# Design review: a nanobody against a nuclear transport factor 2 domain

The target was a nuclear transport factor 2 domain-containing protein from Cyanobacteriota.

Target sequence: MIKSSQKTSPIHLTEPIIKQYFETLNQANFSETAKLFTINGILKPPFEPPIEGQEAIASYLQQEAREMILLPLEEALETMEIGHTLAEIKGKVTTALFTVNVAWIFILNYQKEIVSVEVKLLASLEELVNLKR

Starting nanobody, numbered sequentially along the chain: QVQLVESGGGVVQPGRSLRLSCAASGFTFGIFWMGWYRQAPGKQRELVASIIITLGITNYADSVKGRFTISRDNSKNTMYLQMNSLKPEDTAVYYCATIPARHPFSSGYLHWGQGTQVTVSS

Predicted complex (target, then binder):
Amino acid sequence: MIKSSQKTSPIHLTEPIIKQYFETLNQANFSETAKLFTINGILKPPFEPPIEGQEAIASYLQQEAREMILLPLEEALETMEIGHTLAEIKGKVTTALFTVNVAWIFILNYQKEIVSVEVKLLASLEELVNLKR
Amino acid sequence: QVQLVESGGGVVQPGRSLRLSCAASGFTFGIFWMGWYRQAPGKQRELVASIIITLGITNYADSVKGRFTISRDNSKNTMYLQMNSLKPEDTAVYYCATIPARHPFSSGYLHWGQGTQVTVSS
Repeated sequence: MIKSSQKTSPIHLTEPIIKQYFETLNQANFSETAKLFTINGILKPPFEPPIEGQEAIASYLQQEAREMILLPLEEALETMEIGHTLAEIKGKVTTALFTVNVAWIFILNYQKEIVSVEVKLLASLEELVNLKR
Repeated sequence: QVQLVESGGGVVQPGRSLRLSCAASGFTFGIFWMGWYRQAPGKQRELVASIIITLGITNYADSVKGRFTISRDNSKNTMYLQMNSLKPEDTAVYYCATIPARHPFSSGYLHWGQGTQVTVSS
């Protein structure tokens, strides 16, 4: 019996800086990923306190993200006050051990720099994710 | 600090069942993922069954689907592998492995048990 595949190709992402986030992470260029954040930008992993600042983010990713393959599959954008953008990206993270559904919640400033990224684990891609401001 | 203790291995005839247990202790932030690996003589260690604890999502190797069932005791950090319809090909040392909740995406934080022997022979 031939198994059919599910969504395995990344979507086109509207914001170039978000595309660069996924591309640099998938290339293990963690210093470049960290430079996409504002100087005091925040990365919030699923089970850890927020990580603040480019140097701390680069160090965290070097230690924790080396084995991840990130696949963005769905995008929802919302313009906030003063030109900030809220972007909810849903997709999958694959490691050597498992695949899990994930939401990445980006806040971009007016200059399209990453102010924050929150990473949430999902039971399914249909799961609703509370928006953050 | 972190310890994994497997139990329940033994010698059984083909077609019989065994239940393996893996008791985990010493985790401050809990466990994200638990898995059963096996290693037959002269073979590489292979993942047989796993569960993402926080989400309840299970996965099985094709060779054991429908015969093996992974489960856990929510009140304890204990994982089980129910092995039904055992075959000689299932003979191996079975290892429990975990990834802590704090480092969910890094296999460098895998913790291993010492293993328990399962032998299926006539």

All structures, and all judgments of whether a mutation helped, hurt or preserved binding, were computed rather than measured.

## Trial 1: H103K

The binder's H103, in CDR3, lay against target E64 and hydrogen-bonded to it. With H103K made, the binder was predicted to bind worse, and the starting design was kept. The variant could not be placed reliably. Although lysine complements glutamate in charge, it may have been a poor substitute for the compact ring.

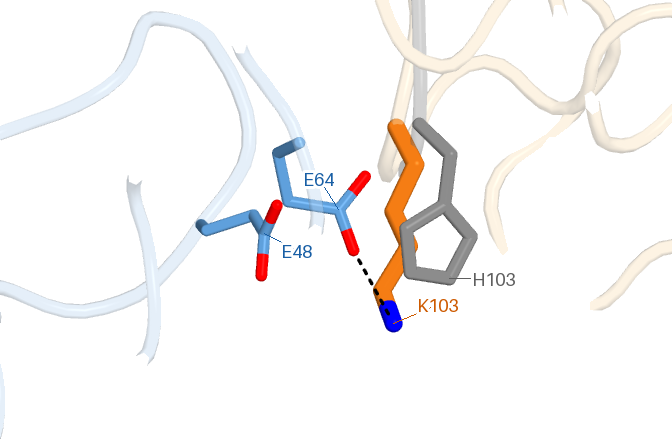
H103K near target E48 and E64, with the old side chain gray, the new one orange and target residues blue. The close-ups each come from a single predicted structure, whose polar contacts are dashed; the text follows the consensus of the predictions, so the two can differ.

## Trial 2: P104M

The binder's P104, in CDR3, rested on target F47. Predicted affinity improved greatly with P104M, which became the best design so far. Methionine reached target P46, F47, F98 and L121, and binder A101 also settled against F47. The long, flexible side chain probably filled a hydrophobic patch that proline had only bordered.

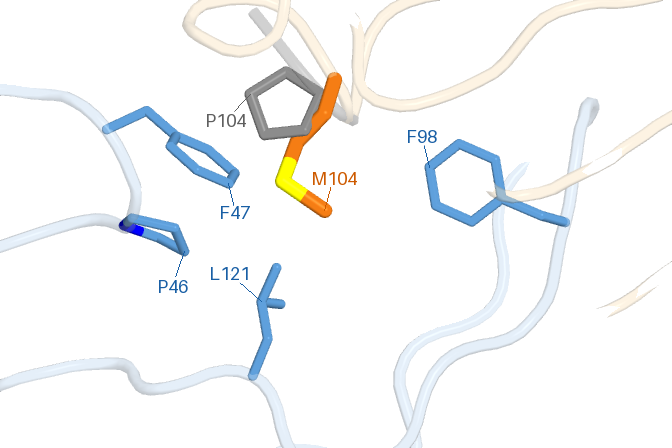
P104M among target P46, F47, F98 and L121.

## Trial 3: I99G

The binder's I99, in CDR3, leaned on target L97. I99G was predicted to be detrimental to binding and was set aside. Glycine made no lasting contact. Binder Y37 gained packing and a hydrogen bond to the backbone of target L97, and binder F105 met target V100. However, binder F32 lost target F98 and L121, and binder W33 lost target L97. Here the losses apparently outweighed the gains.

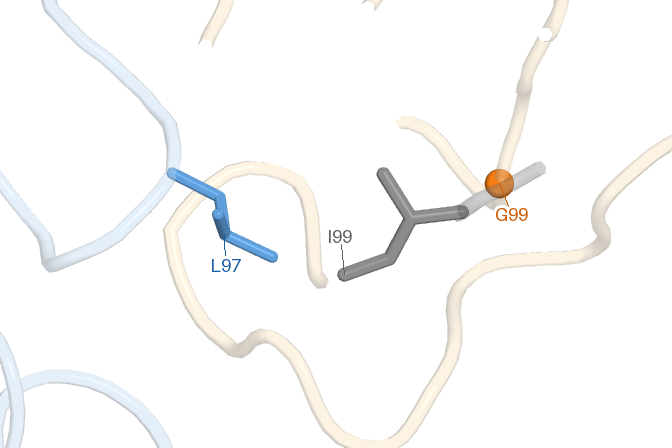
I99G beside target L97.

## Trial 4: M104W

The binder's M104 sat among target P46, F47, F98 and L121. According to the model, M104W likely diminished binding severely, so methionine stayed. No dependable binding arrangement emerged, perhaps because the rigid indole was too bulky for the patch.

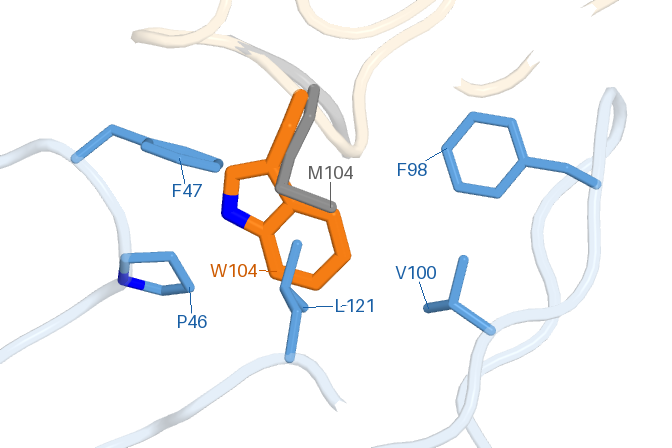
M104W with target P46, F47, F98, V100 and L121.

## Trial 5: F32L+A101I+M104E

The binder's F32, in CDR1, touched target F47, F98 and L121. Binder A101 touched F47 too, and M104 covered the same hydrophobic patch. F32L+A101I+M104E was computed to be strongly affinity-reducing and was dropped. Its placement was uncertain. Burying a glutamate among nonpolar residues was a plausible cost, but the effects of the three mutations could not be separated.

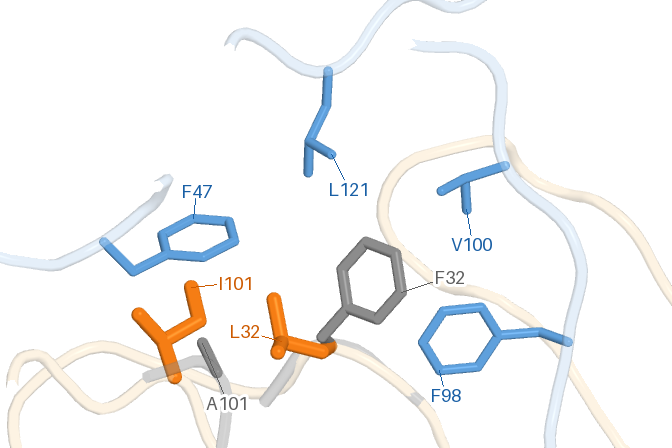
F32L and A101I laid onto the earlier design's pose, with target F47, F98, V100 and L121.

## Trial 6: I31T+T54E+G108E

The binder's I31 (CDR1) and T54 (CDR2) had no persistent target contact, while G108 (CDR3) grazed target E67. With I31T+T54E+G108E, modelled association was about on par with the best design so far, which was retained. Binder T31 stayed free, E54 brushed target F47, and E108 formed a salt bridge with target R66. Binder S106 also met target E64. The bridge brought no evident net gain, possibly because water competes well for surface charges.

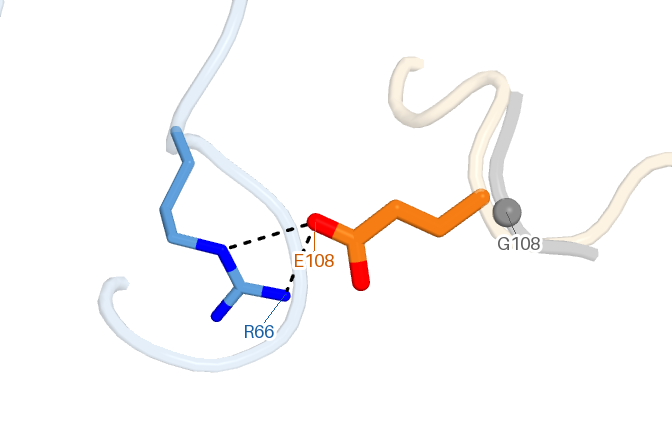
G108E beside target R66.

## Trial 7: T54E

This trial changed only the binder's T54, which had no regular partner on the target. With T54E made, the binder was expected to bind about equally well, and the variant was not adopted. Glutamate lay against target F47, but an acidic side chain probably gained little from an aromatic neighbor.

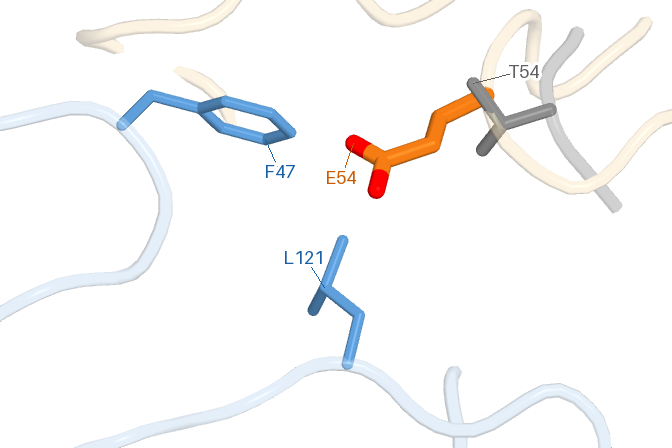
T54E near target F47 and L121.

## Trial 8: M104L

The binder's M104 spanned target P46, F47, F98 and L121. Predicted affinity fell sharply with M104L, and methionine was kept. Leucine held only F47 and F98 on the target, and the binder shifted. Its F29 met target E48 and P49, and its I99 met target F98. Meanwhile binder W33 left target L97 and F98, and binder S107 lost its backbone hydrogen bond with target E67. Hydrophobicity alone seemed insufficient, since the branched leucine lacked methionine's reach.

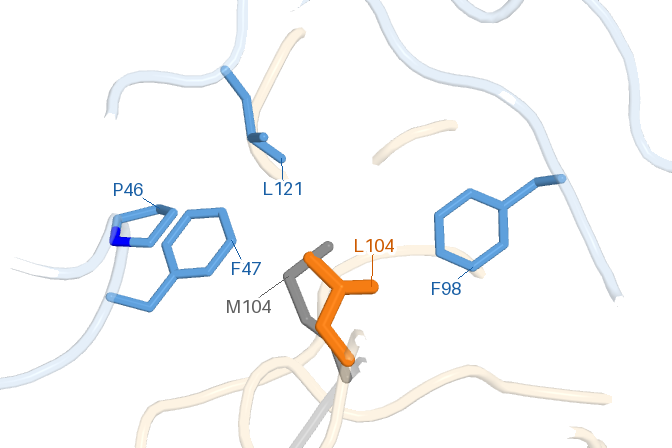
M104L among target P46, F47, F98 and L121.

## Trial 9: F32L+A101I+R102K

The binder's F32 contacted target F47, F98 and L121, and its A101 shared F47. Its R102, in CDR3, lay along target E48 and formed a salt bridge with it. F32L+A101I+R102K was predicted to be highly detrimental and was discarded. No trustworthy complex was obtained. Sharing F32L+A101I with trial 5 cast suspicion on that pair, though it was never tested alone.

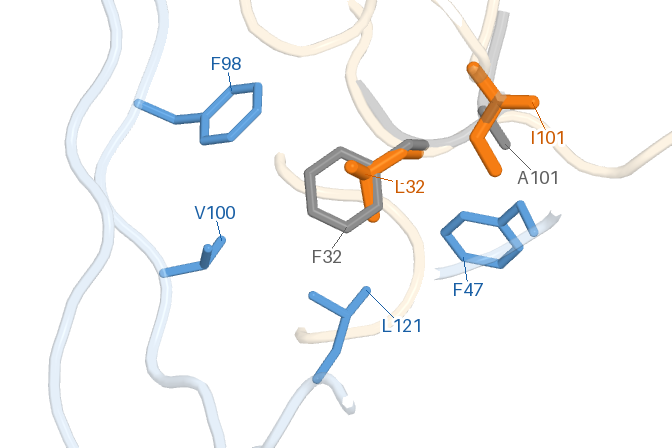
F32L and A101I superimposed on the earlier design's pose, near target F47, F98, V100 and L121.

## Trial 10: R102W

The binder's R102, the salt-bridge partner of target E48, was next changed alone. By the model's account, R102W likely weakened binding greatly, so arginine stayed. The variant had no convincing position on the target. Tryptophan removed the charge and may also have crowded the site.

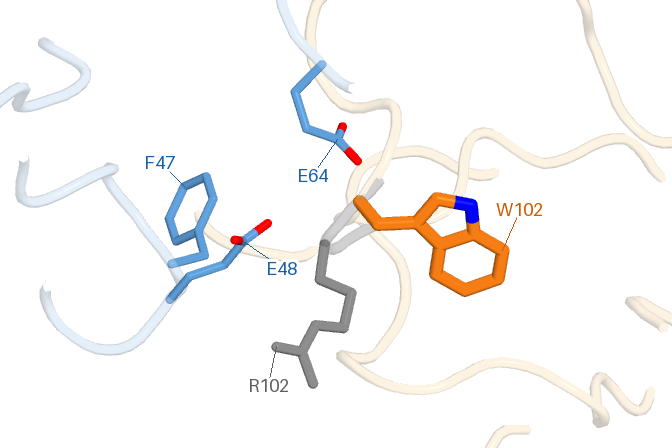
R102W with target F47, E48 and E64.

## Trial 11: R102G

R102G removed the binder side chain that paired with target E48. The mutation was classed as affinity-reducing in the prediction and was not kept. Glycine only skimmed target E48 and E64. This milder loss suggested that removing arginine was costly in itself, and that tryptophan's bulk had added a further penalty.

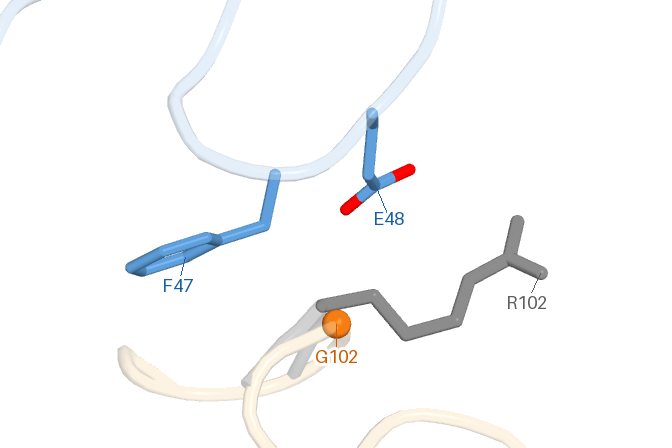
R102G near target F47 and E48.

## Trial 12: L55S+I99L+M104P

The binder's L55, in CDR2, lightly touched target V100, L122 and A123. Its I99 rested on target L97, and its M104 filled the hydrophobic patch. With L55S+I99L+M104P, computed association was disfavored relative to the best design so far, which stood. Binder S55 had no stable contact, L99 touched target L97 and F98, and P104 reached only target F47. Given trial 2, the return to proline was the likeliest cause.

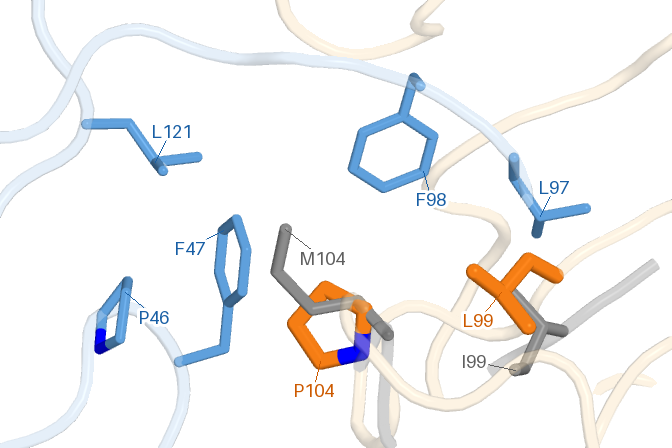
M104P and I99L with target P46, F47, L97, F98 and L121.

## Trial 13: I31T+T54E+I99G

The binder's I31 and T54 lacked steady partners, while its I99 contacted target L97. With I31T+T54E+I99G made, the binder was predicted to bind better, and it became the best design so far. Binder T31 and G99 made no lasting contact, and E54 grazed target F47. The binder's framework Y37 lay against target L97 and hydrogen-bonded to its backbone, and binder S50 met target F98. Binder F32 lost target F47, F98 and L121.

Alone, I99G had hurt and T54E had been neutral, while I31T was never isolated, so the credit belonged to the combination. Glycine may have let Y37 approach the target, but that contact also appeared in trial 3, and the contacts did not fully explain the reversal.

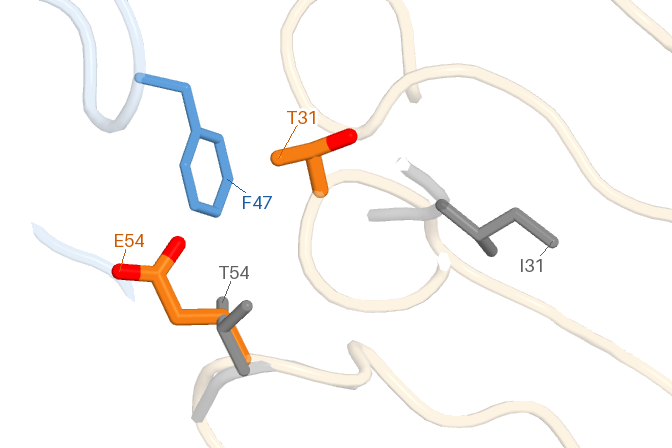
T54E and I31T near target F47, with the earlier binder laid onto the variant's pose.

## Trial 14: I57L+R102Y+S107R

The binder's I57, in CDR2, lay across target L121, L122 and A123. Its R102 touched target E48, and its S107, in CDR3, hydrogen-bonded to target E67. Predicted affinity dropped steeply with I57L+R102Y+S107R, and the variant was rejected. Its contacts could not be assigned with confidence. Losing arginine fitted trials 10 and 11, although either other mutation could have contributed.

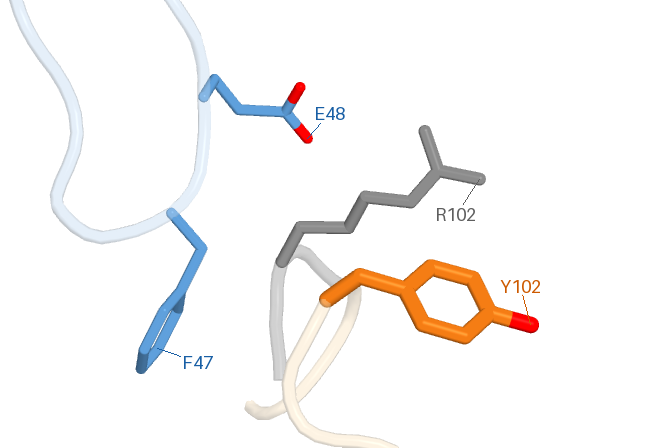
R102Y beside target F47 and E48.

## Trial 15: I57T+A101L+M104F

The binder's I57 contacted target L121, L122 and A123, its A101 target F47, and its M104 target F98 and L121. I57T+A101L+M104F was predicted to be very harmful to binding and was not carried forward. No reliable pose was found. Larger side chains at binder positions 101 and 104 may have crowded the patch, while threonine offered less nonpolar surface, but no single cause was isolated.

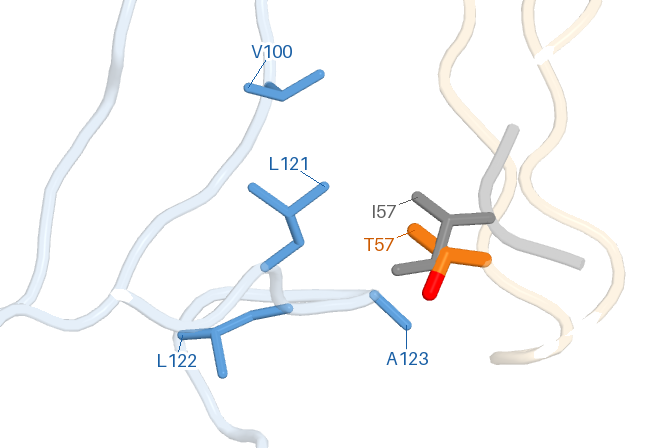
I57T with target V100, L121, L122 and A123.

## The final design

The best design overall came from trial 13 and carried I31T+T54E+I99G+P104M. It was predicted to bind far better than the start, with moderate confidence in the modelled interface.

Final sequence: QVQLVESGGGVVQPGRSLRLSCAASGFTFGTFWMGWYRQAPGKQRELVASIIIELGITNYADSVKGRFTISRDNSKNTMYLQMNSLKPEDTAVYYCATGPARHMFSSGYLHWGQGTQVTVSS

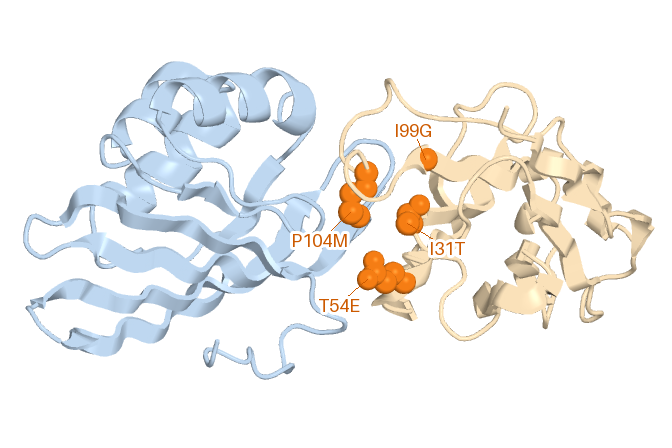
The final complex, with the target pale blue, the binder pale orange and side chains that differ from the start as orange spheres.

## What this target wants from a binder

The predictions favored closely fitted nonpolar cover of target F47, L97, F98 and L121. Methionine at binder position 104 gave the clearest gain, outperforming proline, leucine and tryptophan. Binder W33, L55, I57, A101 and L110 shared that surface, while F105 lay against target M68, V93, T95 and V100. Of these, W33, F105 and L110 were never mutated, so their roles rested on modelled contacts alone.

Around this core, the predictions favored binder R102 beside target E48 and binder H103 bonded to target E64. Further hydrogen bonds joined binder S107 to target E67, binder Y109 to target Q63, and binder Y37 and N59 to the backbones of target L97 and T99, respectively.

The predictions argued against replacing binder R102, H103 or M104, especially with a bulky aromatic at 102 or 104, and less certainly against enlarging A101. Added acidic side chains at 54 and 108 showed no clear benefit of their own, and glycine at binder position 99 was favored only together with I31T+T54E.